A minibinder against human gamma-crystallin S

The starting design is a helical minibinder of 63 residues that rests its second helix, the preceding loop and part of its third helix against human gamma-crystallin S, a structural protein of the eye lens. Every structure and outcome here is a model's prediction, not an experimental finding.

Target sequence: SKTGTKITFYEDKNFQGRRYDCDCDCADFHTYLSRCNSIKVEGGTWAVYERPNFAGYMYILPQGEYPEYQRWMGLNDRLSSCRAVHLPSGGQYKIQIFEKGDFSGQMYETTEDCPSIMEQFHMREIHSCKVLEGVWIFYELPNYRGRQYLLDKKEYRKPIDWGAASPAVQSFRRIVE

Starting binder: MSDAEYKAAAKRLLKELEERIDKSPYMSATHKRWMKKMFESIYKNSPPEEARAVLAEYLKMLA

Backbone model:
């Protein structure tokens, strides 16, 4: 988060209006910028959140410029917190997904992206998981669509532990730069 | 339209999206690969009619 990590939020489209710069995690910038209609990600990959304290809808933004909120697939111009995504230097990825909570039921392990858990694993939902290596994104729908959730290297005993109100996850992929 | 016709339409949309992505002055190489992989997955793994509809929606968003 020191060198090569920087994100700038702009009030208006096309990088106009009031701006707020971050080079580290920010739990609440809403008082500085009540709306965000464009973003420049000058270094790193960032997770940006609708509500303070890394809550609400979340979007993963690789390096690049986003001249309007539709470019990060956002629902509106409300963003209030952000954090840098810290990818492991080894480039290894491994995740275990579980049919039931608390790492119970059928388990599957993979090192690759999964466009459909139903097709690949015959699973309808994910109730718990362990991220053994790397950083991953869960998606509500197949083919990396719908609401997304960021998963760091740790254990998640139930959906609320990755920020979800339900176990509805249908695809997932690695965050690879 | 038949499934085959939907599939052909989806293929044309995929090519158009990939061209738009390749020419984007906003996206890093990593971001471009990420978007293309998602679009390709939609094309390959969705029913043809759905693939066409979803890819068309993304093309409008990236316009």
């Amino acid at each position: 988060s020191k060198t090569g990590t920087k994100i700038t939020f702009y009030e208006d489209k096309n990088f106009q209006g009031r701006r707020y710069d971050c080079d580290c995690d920010c739990a609440d910038f809403h008082t500085y910028l009540s709306r965000c209609n464009s973003i420049k990600v000058e270094g790193g990959t960032w997770a940006v959140y609708e509500r303070p304290n890394f809550a609400g809808y979340m979007y993963i933004l690789p390096q690049g410029e986003y001249p309007e909120y539709q470019r990060w697939m956002g629902l509106n111009d409300r963003l209030s917190s952000c954090r840098a995504v810290h990818l492991p230097s080894g480039g290894q990825y491994k995740i275990q997904i579980f049919e039931k909570g608390d790492f119970s039921g059928q388990m599957y392990e993979t090192t690759e992206d999964c466009p459909s858990i139903m097709e690949q694993f015959h699973m309808r939902e994910i109730h718990s998981c362990k991220v053994l290596e790397g950083v991953w994104i869960f998606y509500e729908l197949p083919n990396y669509r719908g609401r997304q959730y960021l998963l760091d290297k740790k254990e998640y005993r139930k959906p609320i532990d990755w920020g979800a109100a339900s176990p509805a996850v249908q695809s997932f992929r690695r965050i690879v730069e | 339209m038949s499934d085959a016709e939907y599939k052909a339409a989806a293929k044309r949309l995929l090519k158009e999206l990939e061209e738009r992505i390749d020419k984007s002055p906003y996206m890093s190489a990593t971001h471009k690969r990420w978007m293309k992989k998602m679009f390709e997955s939609i094309y390959k793994n969705s029913p043809p009619e759905e693939a066409r509809a979803v890819l068309a929606e993304y093309l409008k968003m990236l316009a």

At the center, binder Trp34 lies against target Ile60, Pro62, Ile137, Arg173 and Ile175. On one side, binder Tyr26 and His31 meet the target strand around Glu65 and Tyr66. On the other, binder Ser41 hydrogen-bonds to target Asn143. Each variant is made from, and compared with, the best design so far, called the template. All mutations are in the binder.

The first variant changes His31 to Gln, replacing a ring that touches target Pro62 and hydrogen-bonds to Tyr66. Its predicted grip is slightly looser than before. Glutamine still touches target Tyr66 and bonds to the Glu65 backbone, but binder Tyr26 loses its hold on target Phe15 and Glu65, which may outweigh the gains.

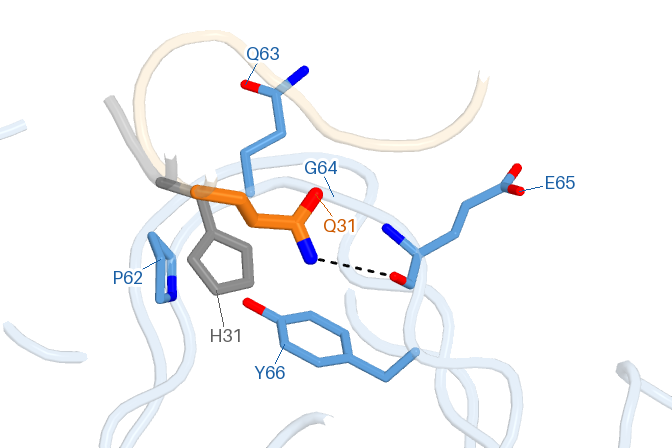
His31 to Gln near target Pro62 through Tyr66, with the old side chain gray, the new one orange and target residues blue. Here and below, any dashes link polar atoms that lie close in one sampled model; the discussion ignores those that don't recur across predictions.

Next come Tyr26 to Asp, Ser46 to His, Met61 to Trp and Leu62 to Asp. The tyrosine lies against target Phe15, Glu65 and Pro67, the serine bonds to Asn143, the methionine touches Met73 and the leucine grazes Arg71. The set seems to hurt predicted binding badly. No reliable pose emerges. Putting an acid beside target Glu65 in place of an aromatic ring is one plausible cause.

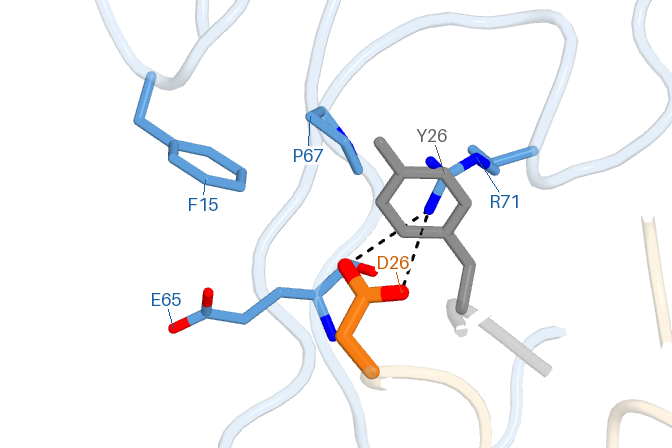
Tyr26 to Asp, with target Phe15, Glu65, Pro67 and Arg71.

Another variant combines Tyr26 to Thr, Thr30 to His, Trp34 to Asp and Lys37 to Tyr. Besides the two aromatic rings, this replaces a threonine touching target Glu177 and a lysine paired with target Asp113. Modelled affinity is severely compromised. The binder has no settled position, probably because so much nonpolar packing is gone, though no single mutation can be blamed.

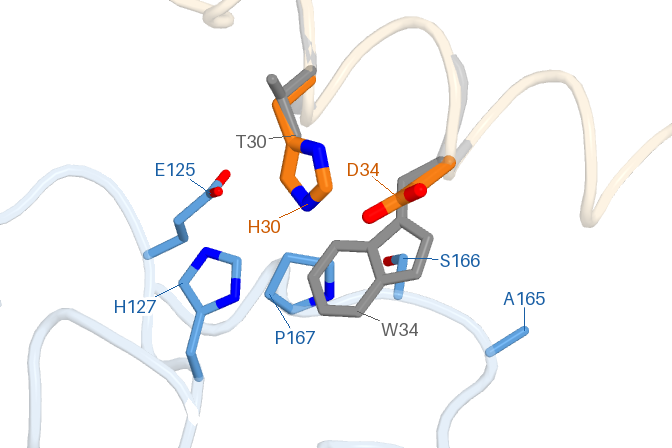
Trp34 to Asp and Thr30 to His, the old binder overlaid on the new pose, near target Glu125, His127 and Pro167.

Ser24 to Asp alters a loop residue with no steady target contact. In the prediction, it appears to boost binding. The aspartate forms a salt bridge with target Arg71, and this charge pair likely outweighs the hydrogen bond and packing contact lost elsewhere. The variant becomes the template.

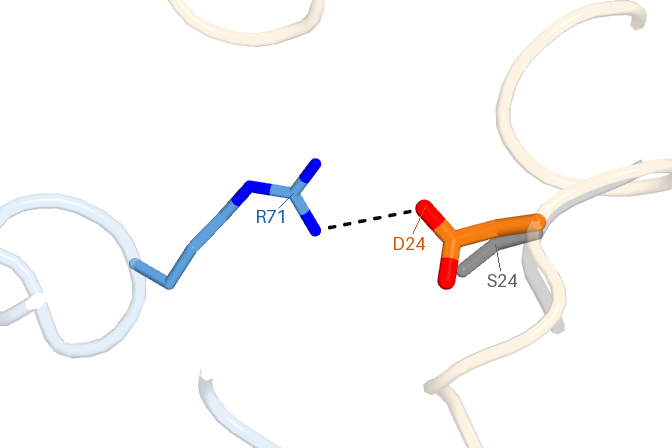
Ser24 to Asp, with target Arg71.

Ser41 to His replaces a small helix 2 residue that bonds to target Asn143 and nestles against Tyr144. The computed grip is far looser. No dependable pose remains, suggesting that the ring is too bulky for a spot that suits a hydroxyl.

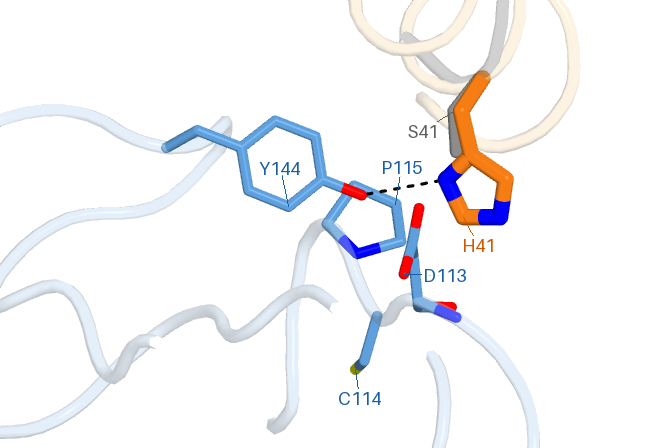
Ser41 to His, the old binder overlaid on the new pose, near target Asp113, Pro115 and Tyr144.

Trp34 to Gln exchanges the ring lying on the target patch around Ile60, Pro62 and Ile175. This seems to hurt predicted binding greatly. The model cannot place the binder with confidence, presumably because a slim polar side chain cannot cover that largely nonpolar surface as an indole does.

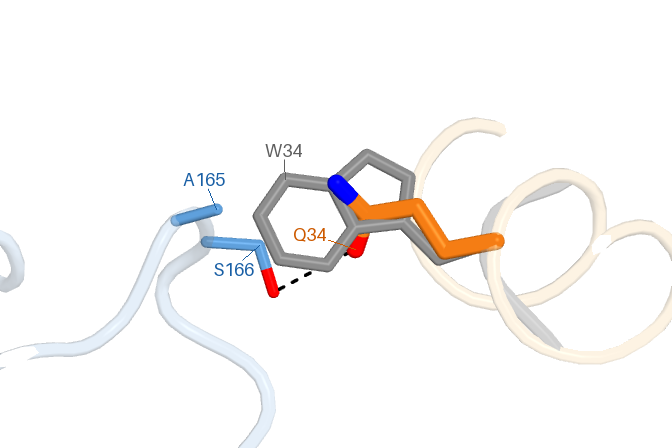
Trp34 to Gln, the old binder overlaid on the new pose, near target Ala165 and Ser166.

Trp34 to Gln now joins Thr30 to Arg, Ser41 to Leu and Val54 to Glu. The old residues touch the target's central patch, Glu177, Asn143 and Arg145, respectively. Predicted affinity falls sharply. The pose is again uncertain, and since the tryptophan mutation does this alone, we learn little about its companions.

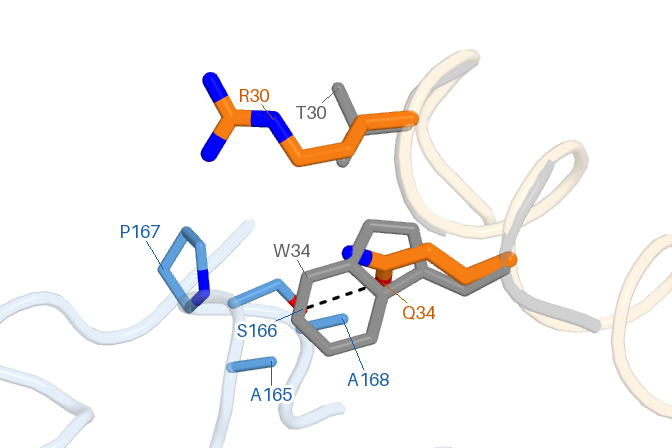
Trp34 to Gln and Thr30 to Arg, the old binder overlaid on the new pose, near target Ala165 through Ala168.

His31 to Asn revisits the residue that contacts target Pro62 and Tyr66. As modelled, it appears to compromise binding severely. Asparagine keeps the proline contact but loses the tyrosine. Being one carbon shorter than glutamine, which costs much less, it probably cannot reach.

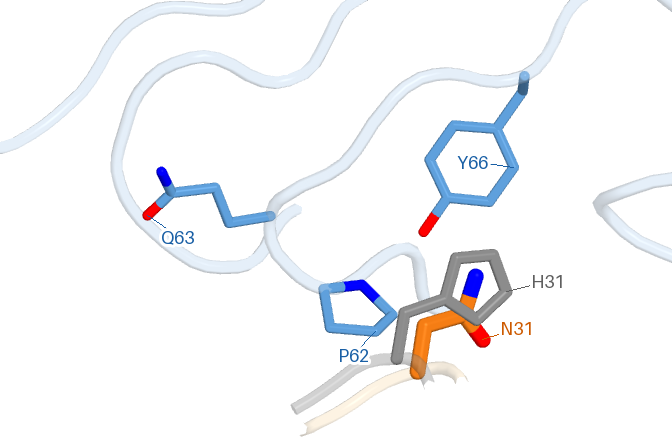
His31 to Asn, with target Pro62, Gln63 and Tyr66.

Consider Asp24 to Glu, Tyr26 to Asn, Arg33 to Glu and Met61 to Thr. The aspartate pairs with target Arg71, the tyrosine covers Phe15 and Pro67, the arginine brushes Glu177 and the methionine meets Met73. The expected grip is much looser. With no trustworthy pose to inspect, the missing tyrosine ring and a new acid near target Glu177 are only suspects.

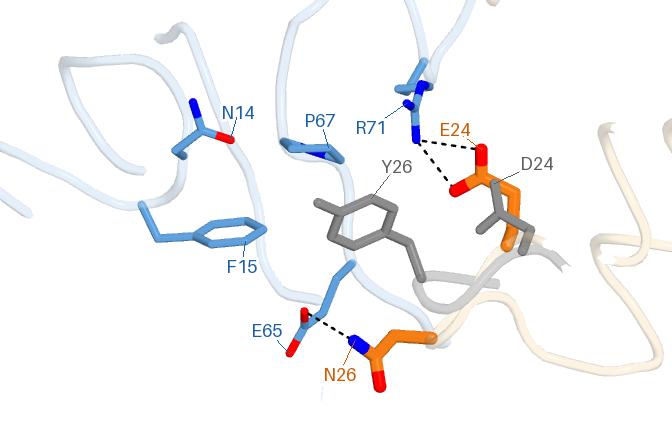
Tyr26 to Asn and Asp24 to Glu, with target Phe15, Glu65, Pro67 and Arg71.

The next variant carries Ser28 to Gly, His31 to Arg and Lys37 to Glu. The serine bonds to the backbone of target Gln63, the histidine bonds to Tyr66, and the lysine pairs with Asp113 while sitting near the like-charged Arg174. Together they seem to help predicted binding. Binder Arg31 stays against target Tyr66 and reaches the Arg71 backbone with a hydrogen bond. Binder Glu37 pairs with target Arg173, although close to the acidic Asp113, and the glycine makes little contact. The arginine's reach may contribute, but the credit cannot be divided. All three enter the template.

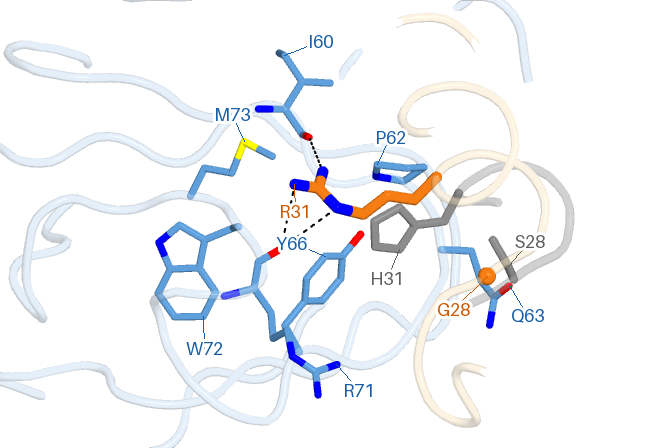
His31 to Arg and Ser28 to Gly, with target Pro62, Gln63, Tyr66 and Arg71.

Thr30 to Ala, Asn45 to Gly and Val54 to Ala shorten three side chains. The threonine touches target Pro62 and Glu177, the asparagine bonds to Asn143 and the valine rests on Arg145. Computed affinity is essentially unaltered, and the template stays. Binder Ala30 keeps both partners, while the other two contacts fade, suggesting that they are dispensable.

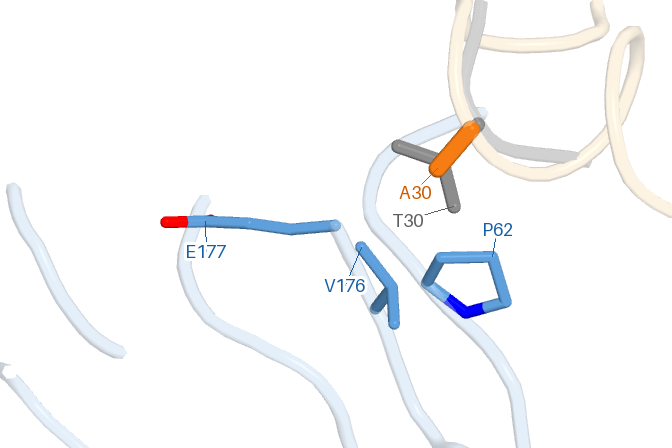
Thr30 to Ala, with target Pro62, Val176 and Glu177.

Now take Arg31 to Val, Met35 to Leu, Asn45 to Gly and Met61 to Ile. The arginine contacts target Tyr66 and Arg71, and the asparagine Asn143. Binder Met35 touches target Met73, which binder Met61 now only skims. By the model's estimate, the set appears to weaken binding greatly. The pose shifts, the valine misses both of the arginine's partners, and binder Tyr26 loses its backbone bond to target Glu65. As with asparagine, a short residue at position 31 is a likely cause.

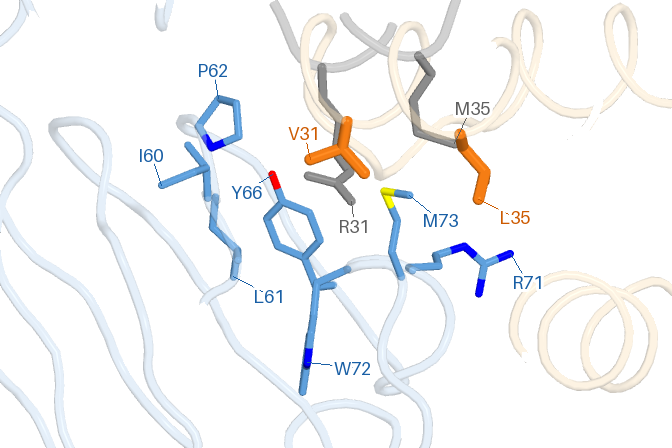
Arg31 to Val and Met35 to Leu, with target Pro62, Tyr66, Arg71 and Met73.

Arg20 to Val, Thr30 to Val and Ser41 to Asp change a helix 1 residue with no steady contact, the threonine on target Pro62 and Glu177, and the serine on target Asn143. The predicted grip is far looser. Both valines leave their positions' contacts as they were, but the aspartate loses the serine's hydrogen bond and close packing, making it the likeliest culprit.

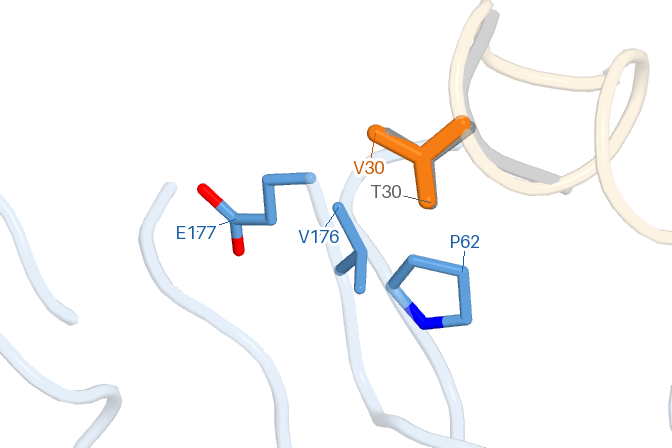
Thr30 to Val, with target Pro62, Val176 and Glu177.

Pro47 to Ser changes a loop residue that has no lasting contact with the target. It seems neutral for modelled binding. The serine finds no partner either, as fits a position outside the interface, and it is not adopted here.

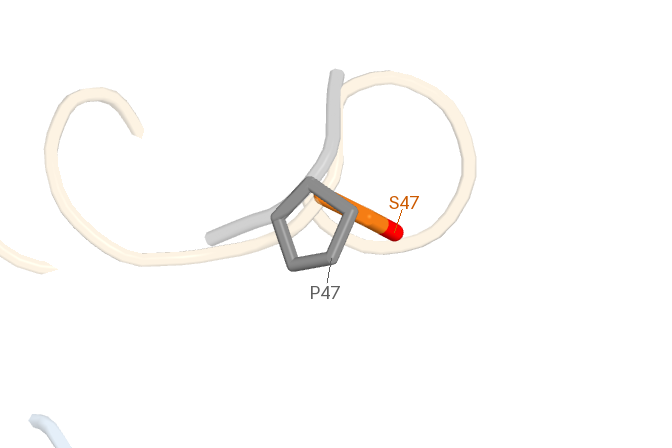
Pro47 to Ser, with no target residue near enough to draw.

Glu37 to Ser comes with Asn45 to Gly, Pro47 to Ser and Met61 to Ile. The glutamate lies near target Arg173 and Asp113, the asparagine bonds to Asn143, the proline has no partner and the methionine skims Gln70 and Met73. Predicted affinity is improved, and all four join the template. The isoleucine settles against target Gln70, while binder Ser37 gives up a salt bridge but escapes the like charge of target Asp113. These two are the likelier contributors, since the other mutations have each appeared in neutral variants, but neither is tested alone.

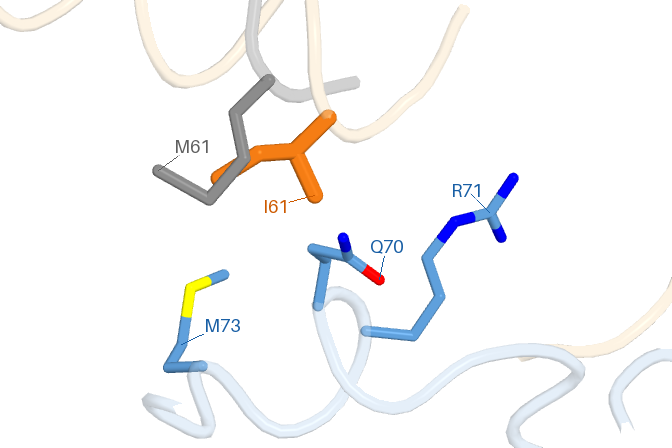
Met61 to Ile, with target Gln70, Arg71 and Met73.

Tyr26 to Ser, Trp34 to Val, Ser41 to Met and Leu62 to Asp replace the rings on target Phe15 and Ile60, the hydroxyl on Asn143 and a leucine grazing Arg71. In the prediction, they appear to compromise binding heavily. No convincing pose survives, consistent with the earlier single mutations at positions 34 and 41.

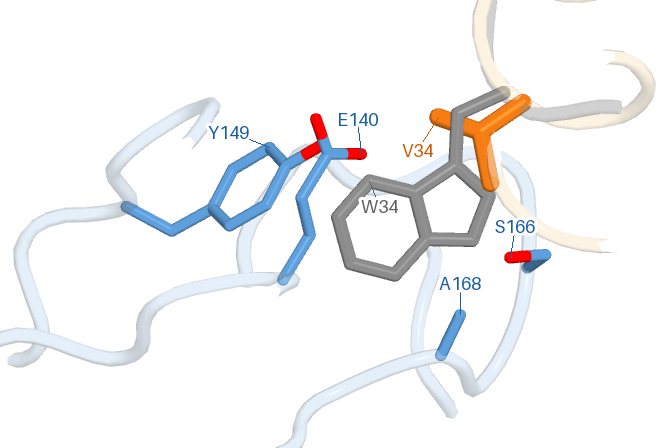
Trp34 to Val, the old binder overlaid on the new pose, near target Glu140, Tyr149, Ser166 and Ala168.

The best design overall carries Asp24, Gly28, Arg31, Ser37, Gly45, Ser47 and Ile61. It is predicted to bind far better than the start, with a confidently modelled interface.

Final binder: MSDAEYKAAAKRLLKELEERIDKDPYMGATRKRWMKSMFESIYKGSSPEEARAVLAEYLKILA

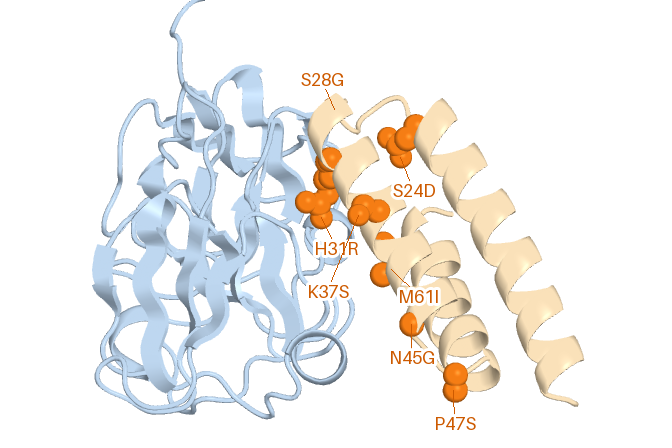
The final complex, with the target pale blue, the binder pale orange and side chains that differ from the start as orange spheres.

Against this target, the predictions favor tryptophan at binder position 34 to cover the nonpolar patch, and a small hydroxyl at 41 to meet target Asn143 and Tyr144. Position 31 does best with a side chain that reaches target Tyr66, as histidine and arginine do, and aspartate at 24 usefully pairs with target Arg71. Tyrosine at 26 also looks important, though it is only ever changed alongside other residues. The same caution applies to a neutral residue at 37 and isoleucine at 61. Positions 30, 45, 47 and 54 appear to tolerate smaller residues. The predictions disfavor removing either aromatic ring, shortening residue 31, and putting bulk or charge at 41.